Tuning a nanobody against a DNA primase

How does a binder cover a hydrophobic patch edged with charges? This largely helical site on DNA primase from Campylobacterota mixes alanine, methionine, valine, leucine and tryptophan with glutamates and lysines. A nanobody has to shield the nonpolar surface while leaving the charged groups either water or a hydrogen-bonding partner.

Target sequence: MNLKELREQIKQSLDREKVAAMLQVLGYEINRDYKFKIRDERTPSSSIRRDGYIKDFGSGWGGDIVAFIHEHHNTPLKEATLWVAECLGIKYE

Starting nanobody: QVQLQESGGGLVQPGGSLRLSCAASGFTSDGSVNSWVRQAPGEGREWVSAIGWRGLLTYYADSVKGRFTIARDNVKNTLYLLMDSLKSDDTAVYYCARLNVGVDTGALLIIWGQGTQVTVSS

Co-folded model of the target and the binder:
Amino acid sequence: MNLKELREQIKQSLDREKVAAMLQVLGYEINRDYKFKIRDERTPSSSIRRDGYIKDFGSGWGGDIVAFIHEHHNTPLKEATLWVAECLGIKYE
Amino acid sequence: QVQLQESGGGLVQPGGSLRLSCAASGFTSDGSVNSWVRQAPGEGREWVSAIGWRGLLTYYADSVKGRFTIARDNVKNTLYLLMDSLKSDDTAVYYCARLNVGVDTGALLIIWGQGTQVTVSS
Repeated sequence: MNLKELREQIKQSLDREKVAAMLQVLGYEINRDYKFKIRDERTPSSSIRRDGYIKDFGSGWGGDIVAFIHEHHNTPLKEATLWVAECLGIKYE
Repeated sequence: QVQLQESGGGLVQPGGSLRLSCAASGFTSDGSVNSWVRQAPGEGREWVSAIGWRGLLTYYADSVKGRFTIARDNVKNTLYLLMDSLKSDDTAVYYCARLNVGVDTGALLIIWGQGTQVTVSS
């Protein structure tokens, strides 16, 4: 399975709850409204949509969980993709 | 269900080393991902490191890269964090976390350990 096919499988498997679980193990606290803080701020300015898309209203950034890990955790895109696939139980090689 | 227990914390001098262990008991499943997260007094949680199911994919926060090593032993069902060149900024409670696909529900479940204290002080 190539990386492009893997990202497509990830996209089809993601939902809001799975993205919230992944963010929690990455150290983020997700509230009842699916909002969280990316930075030191008083009020959460980032949120998770029903489809799992992440929106940071503080900066205007938006993307899926793979893009979030890549950009906010300095992880190469391939490695971020593989980590998310393993979280979801998607086999690759 | 699955329970996680951290160990190996303690008091160490700057420049010292520690090995944290996280033993899993109860039911375990393939495809789980493991992470270390830490929390210093009065601060939010900070992700430290993550490792994939096969132990080949390892990831580190920039603050620990080059100093910490994550590893797993799937036979012993144990996660490790080898911490070298420790600094006062590394003082925190260290938690391990496991992310599993639920057998009955298919949901993605998080299991947290109780935490182990690491104190770096001269």

All structures and binding outcomes here are computer predictions, not measurements.

At the start, the binder's CDR3 residues L99, L108 and I110 cover the patch around target A21, M22, V25 and C87, while its CDR2 loop faces target E79, L82, W83 and E86. Each candidate is made from, and compared with, the parent sequence, meaning the best design so far. Mutations are always in the binder.

Candidate 1. What does W53A+L57R+L99H do? Result: Predicted binding is greatly reduced. In the parent sequence, binder W53 contacts target E86, binder L57 meets target L82, and binder L99 sits in the hydrophobic patch. Removing a ring and making two nonpolar contacts polar could each be costly, but no reliable complex emerges to distinguish them.

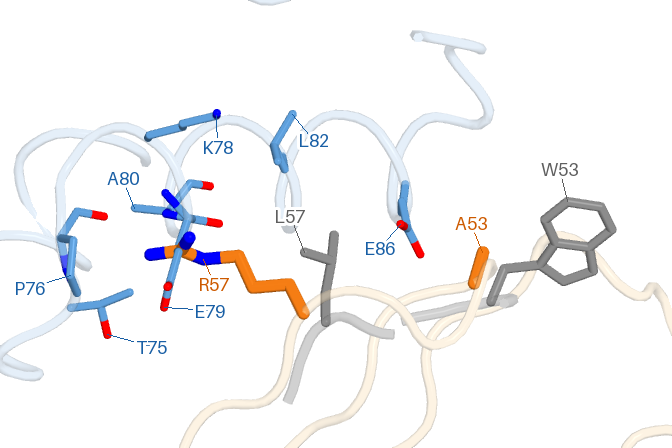
L57R and W53A overlaid on the parent pose, with old side chains gray, new ones orange and target residues, including E79, L82 and E86, blue. In every panel, a dashed line is a polar contact in that particular model; the description keeps to bonds found in a majority of the models.

Candidate 2. How does A50N+G52H+I110W fare? Result: It is predicted to impair binding severely. Binder A50 originally lies against target W83, binder G52 grazes target E86, and binder I110 covers target A21, Q24 and V25. Every replacement is larger, so crowding is plausible, although the new arrangement is uncertain.

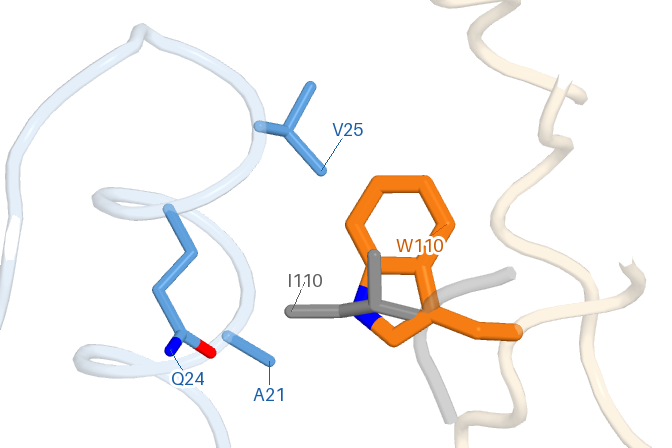
I110W beside target A21, Q24 and V25.

Candidate 3. What happens with G106N in CDR3? Result: Predicted binding is essentially unchanged. The glycine only brushes target K18, whereas the asparagine hydrogen-bonds to it through the binder's backbone. Such a bond may merely replace one to water, and the mutation is not kept.

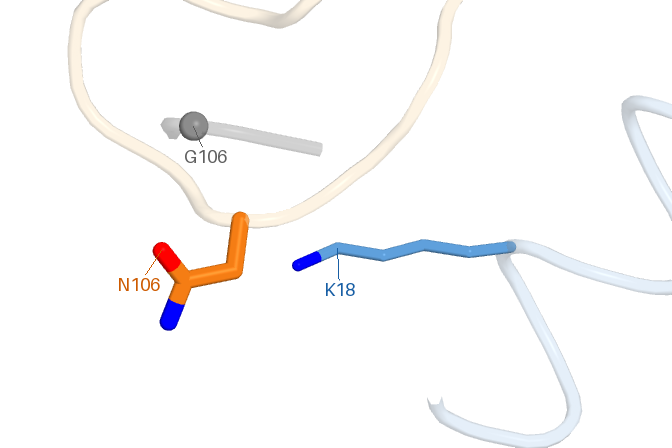
G106N beside target K18.

Candidate 4. What follows from T58S+L99S+G106H? Result: Predicted binding falls sharply, and the nanobody cannot be placed reliably. Binder T58 and G106 have little contact to lose, while L99 touches target A21, M22, V25 and C87. Small, polar serine would leave that surface poorly covered, making it the likeliest cause, though it is not tested alone.

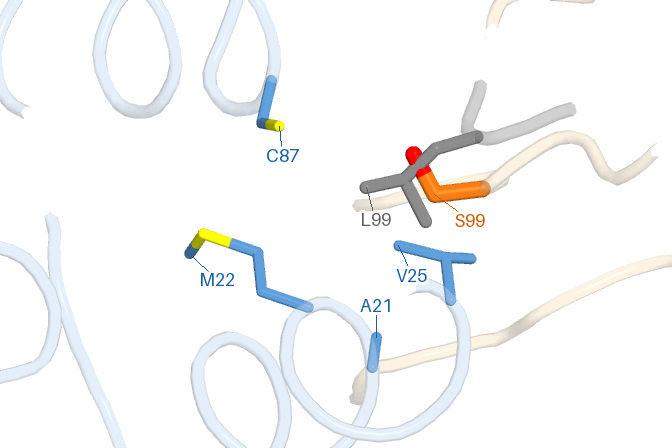
L99S overlaid on the parent pose, with target A21, M22, V25 and C87.

Candidate 5. Does G106S make a difference? Result: Predicted binding stays about level, and the parent sequence stands. Serine, like glycine, makes only glancing contact with target K18. This position appears to accept a small polar side chain without gaining from it.

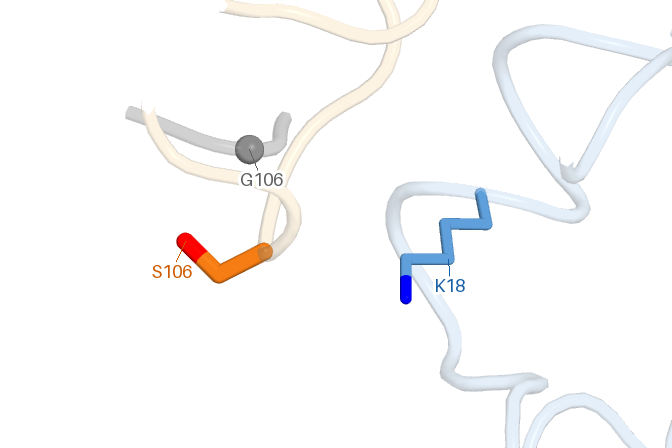
G106S next to target K18.

Candidate 6. What is the effect of G55S+L57R+L99H? Result: The combination is predicted to impair binding greatly, with no dependable bound structure. Binder G55 has no lasting contact, but both leucines meet nonpolar target side chains. Their replacements repeat those of candidate 1, so retaining binder W53 is not enough to rescue the pair here.

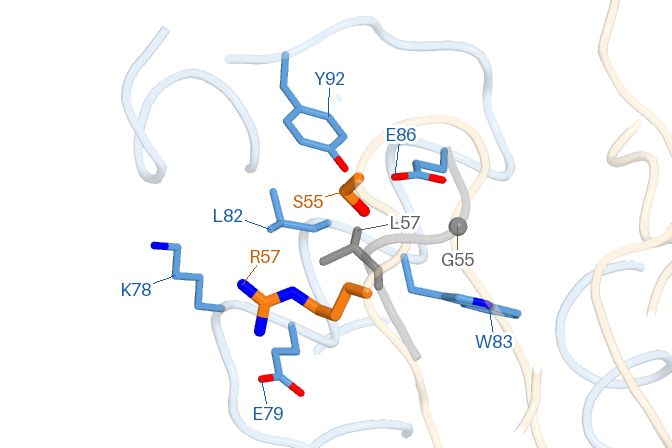
L57R and G55S overlaid on the parent pose, near target E79, L82, E86 and Y92.

Candidate 7. How does the interface respond to S35Y+G52E+G106T? Result: Predicted binding is much reduced. Binder S35 in CDR1 originally hydrogen-bonds to the backbone of target V25, where tyrosine may not fit. Glutamate at binder position 52 could also repel target E86. Both explanations are inferences, since the new contacts are unresolved.

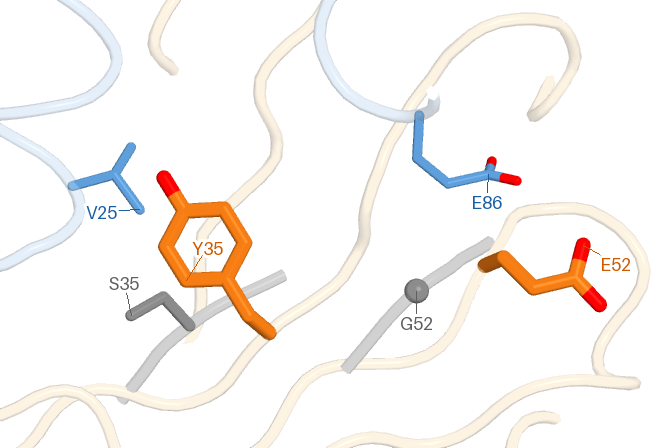
S35Y and G52E with target V25 and E86.

Candidate 8. What does G55T do in CDR2? Result: It is predicted to improve binding, and this candidate becomes the parent sequence. Where glycine has no stable partner, threonine hydrogen-bonds to target E86 and rests against it. Its hydroxyl suits a carboxylate, and its methyl group offers nonpolar surface. This apparently outweighs losses elsewhere: binder V33 and A50 leave target W83, and binder S35 loses its bond to target V25.

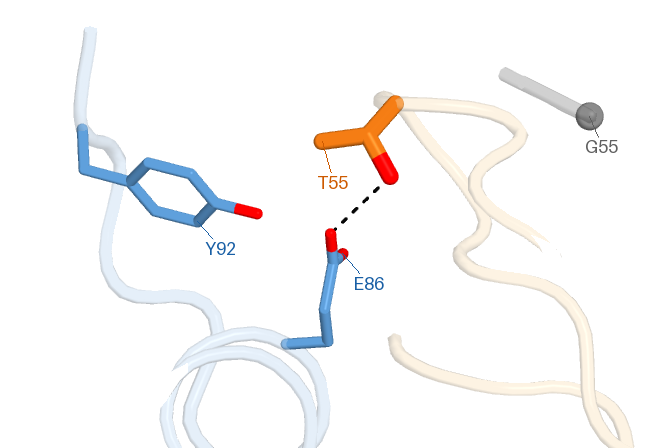
G55T near target E86 and Y92, with the old binder overlaid on the new pose.

Candidate 9. What comes of S32R+Y59N+I110F? Result: Predicted binding drops steeply, leaving no trustworthy pose. In the parent sequence, binder S32 hydrogen-bonds to the backbone of target C87, and binder Y59 lies against target E79 and W83. Arginine may be too long for the first role and asparagine too small for the second, while phenylalanine could crowd the surface around target V25.

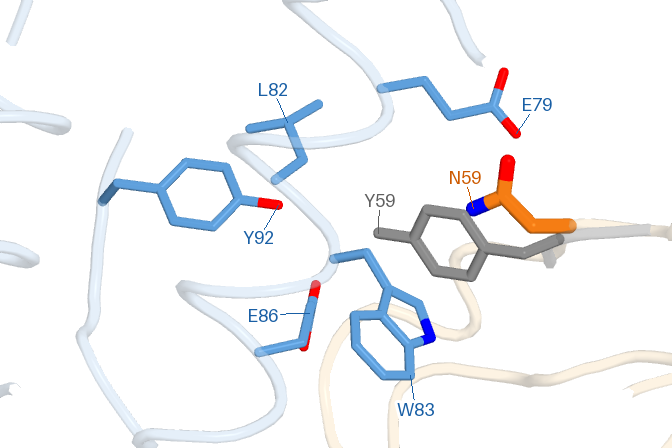
Y59N overlaid on the parent pose, near target E79, W83 and E86.

Candidate 10. How does G31K in CDR1 fare? Result: Predicted binding is about the same, so glycine stays. Lysine brings a previously unengaged position near the like charge of target K91. Meanwhile, binder V33 regains target W83, and binder W53 hydrogen-bonds to target E86 as binder T55 loses its close fit there. These changes may cancel out.

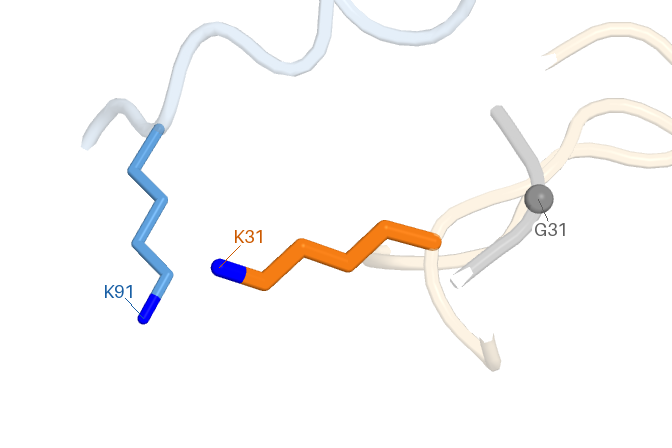
G31K near target K91, with the old binder overlaid on the new pose.

Candidate 11. What about L99K+G106N+L108F? Result: This set is predicted to impair binding severely, and its placement is unclear. Binder L99 contacts target V25 and C87, while binder L108 spans target K18, A21, M22 and C87. Burying a lysine charge or forcing in a rigid ring could disrupt this patch. G106N, neutral alone earlier, is a less likely cause.

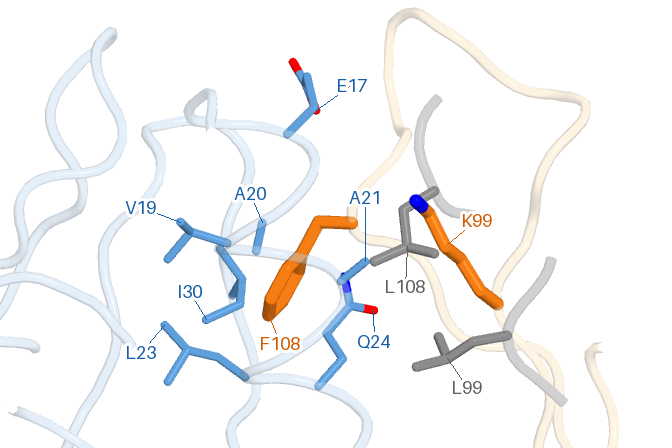
L108F and L99K overlaid on the parent pose, near target E17, A20, A21 and Q24.

Candidate 12. What does Y59V+V101F+L108I change? Result: Predicted binding is far lower, with no credible complex to inspect. Valine removes the binder's ring beside target W83, phenylalanine enlarges the residue touching target L88, and isoleucine moves a branch point near target M22. All three are hydrophobic, which suggests that shape matters too.

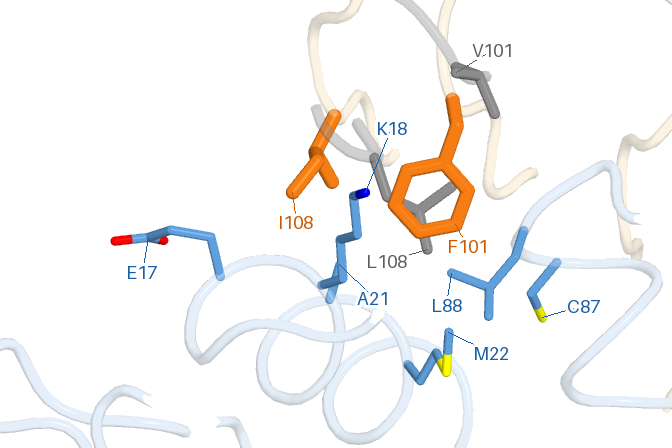
L108I and V101F near target K18, A21, M22, C87 and L88.

Candidate 13. Where does S35Y+L99H+G106Y lead? Result: Predicted binding is greatly reduced. Binder S35 and G106 only skim target V25 and K18, respectively, and may lack room for tyrosine. Histidine again puts a polar ring where leucine meets target V25 and C87. Without a settled pose, the effects cannot be separated.

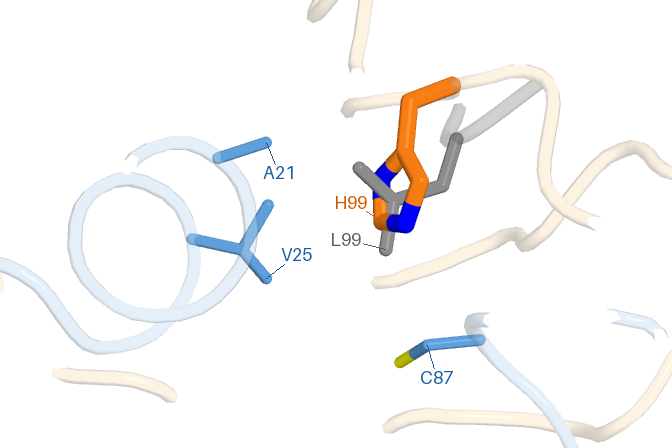
L99H overlaid on the parent pose, with target A21, V25 and C87.

Candidate 14. How does S32Y+G52H+Y59D compare? Result: It is predicted to impair binding heavily, and its contacts cannot be assigned. The binder gives up the serine that bonds to target C87 and adds bulk beside target E86. Aspartate also replaces an aromatic contact with a negative charge near target E79, probably an unfavorable pairing.

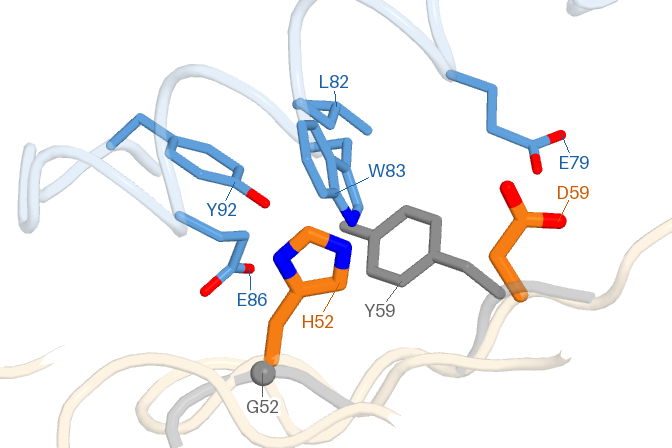
Y59D and G52H overlaid on the parent pose, near target E79, W83 and E86.

Candidate 15. What happens with V33M+Y59F+L99W? Result: Predicted binding declines sharply. Binder V33 adjoins target E86 and C87, and binder L99 also touches that cysteine, so enlarging both may overfill the space. Phenylalanine keeps the ring of binder Y59 but lacks its hydroxyl. No convincing pose shows which change matters.

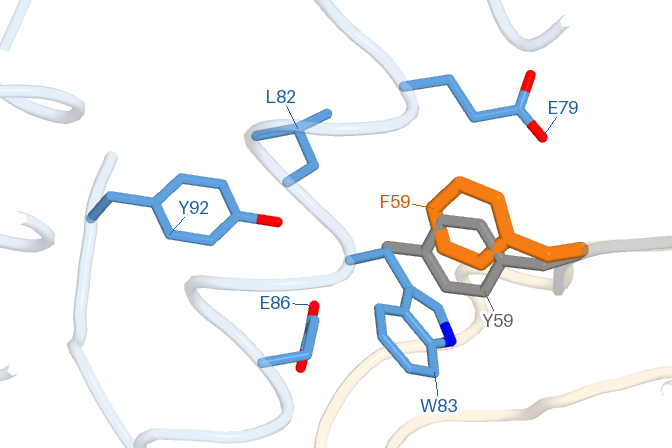
Y59F overlaid on the parent pose, near target E79, W83 and E86.

Candidate 16. What is the effect of W53A+L99M+G106N? Result: Predicted binding is improved, and all three mutations enter the parent sequence. Alanine removes a ring that by now scarcely reaches target E86. Methionine keeps leucine's contacts with target V25 and C87 and adds target M22, perhaps because its flexible, nonpolar chain follows the surface. The backbone of binder N106 bonds to target K18, and binder Y59 gains a hydrogen bond to target E86. No single mutation can take the credit.

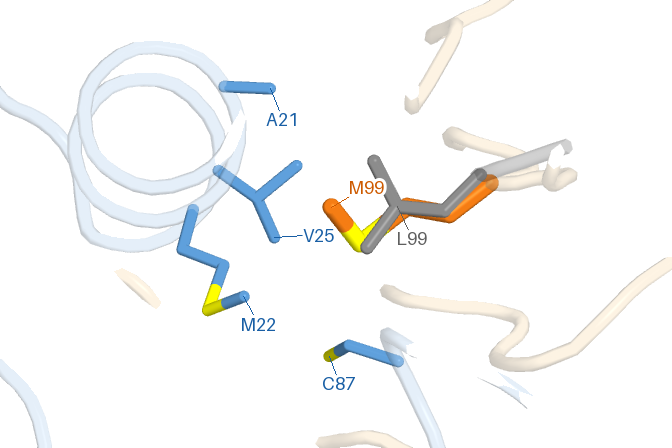
L99M among target A21, M22, V25 and C87.

Candidate 17. What does G31K do in this parent sequence? Result: It is predicted to impair binding greatly and is dropped. Neither glycine nor lysine holds a target contact here. Elsewhere, binder S32 loses target C87 and binder Y59 loses its bond to target E86. Binder V33 and M99 gain target W83, and the backbone of binder A53 bonds to target E86, apparently without compensating. The contrast with candidate 10 suggests an indirect effect that depends on the surrounding sequence.

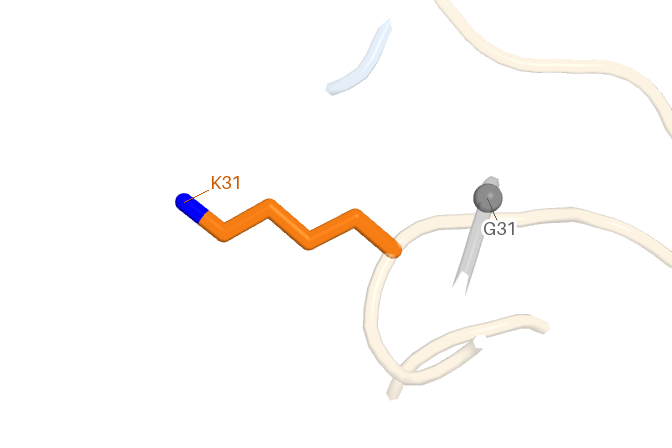
G31K, with no target residue close enough to be drawn.

Candidate 18. How does L57R fare alone? Result: Predicted binding is much reduced, so leucine stays. Binder L57 lightly touches target L82, E86 and Y92, whereas arginine leans on target L82 and the nanobody shifts. No salt bridge appears despite the nearby glutamates, so the long, charged side chain may disturb the fit without finding a partner.

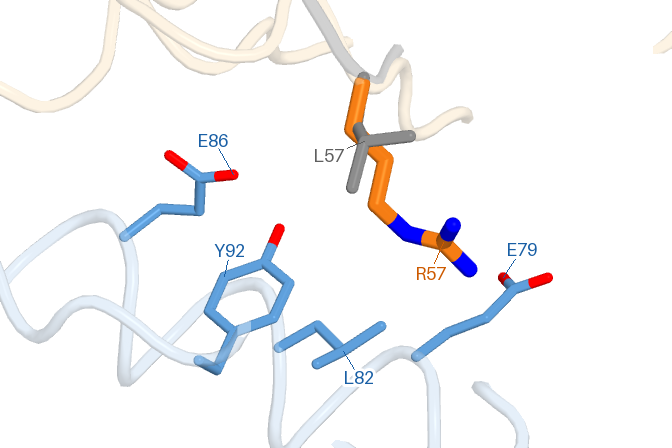
L57R near target E79, L82, E86 and Y92.

The best design overall is candidate 16, which carries W53A+G55T+L99M+G106N. Its predicted binding is greatly improved over the start, though the modelled interface is only moderately certain.

Final nanobody: QVQLQESGGGLVQPGGSLRLSCAASGFTSDGSVNSWVRQAPGEGREWVSAIGARTLLTYYADSVKGRFTIARDNVKNTLYLLMDSLKSDDTAVYYCARMNVGVDTNALLIIWGQGTQVTVSS

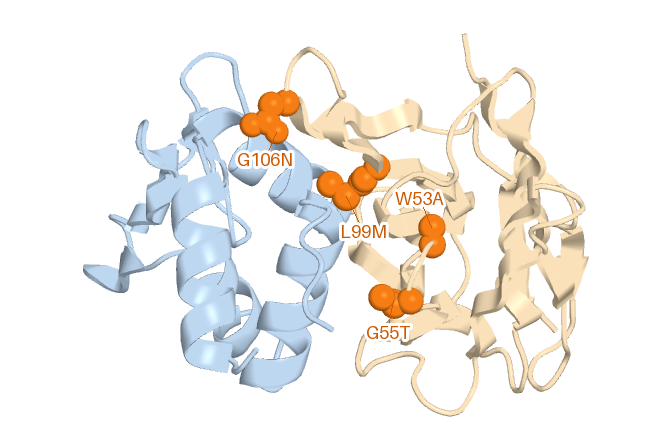
The whole final complex, with the target pale blue, the binder pale orange and side chains that differ from the start as orange spheres.

What does this target want from a binder? The predictions favor nonpolar, nonaromatic side chains over target A21, M22, V25 and C87, supplied by binder M99, L108 and I110. Around them, binder V101 meets target L88, and the binder's framework residues W47 and W112 flank target V25.

At the polar edge, the predictions favor neutral hydrogen-bonding groups: binder T55 and Y59 for target E86, and binder S32 for the backbone of target C87. The tyrosine also covers target E79 and W83. Only G55T improves predicted binding as a single mutation. Binder position 106 tolerates glycine, serine or asparagine, and position 53 can do without tryptophan in the final sequence.

The predictions disfavor arginine at binder position 57 and, in the final sequence, lysine at 31. They also count against polar or very bulky residues at 99, replacing Y59 or L108, and extra bulk at 32, 35, 52 or 110, although that evidence comes only from combined mutations.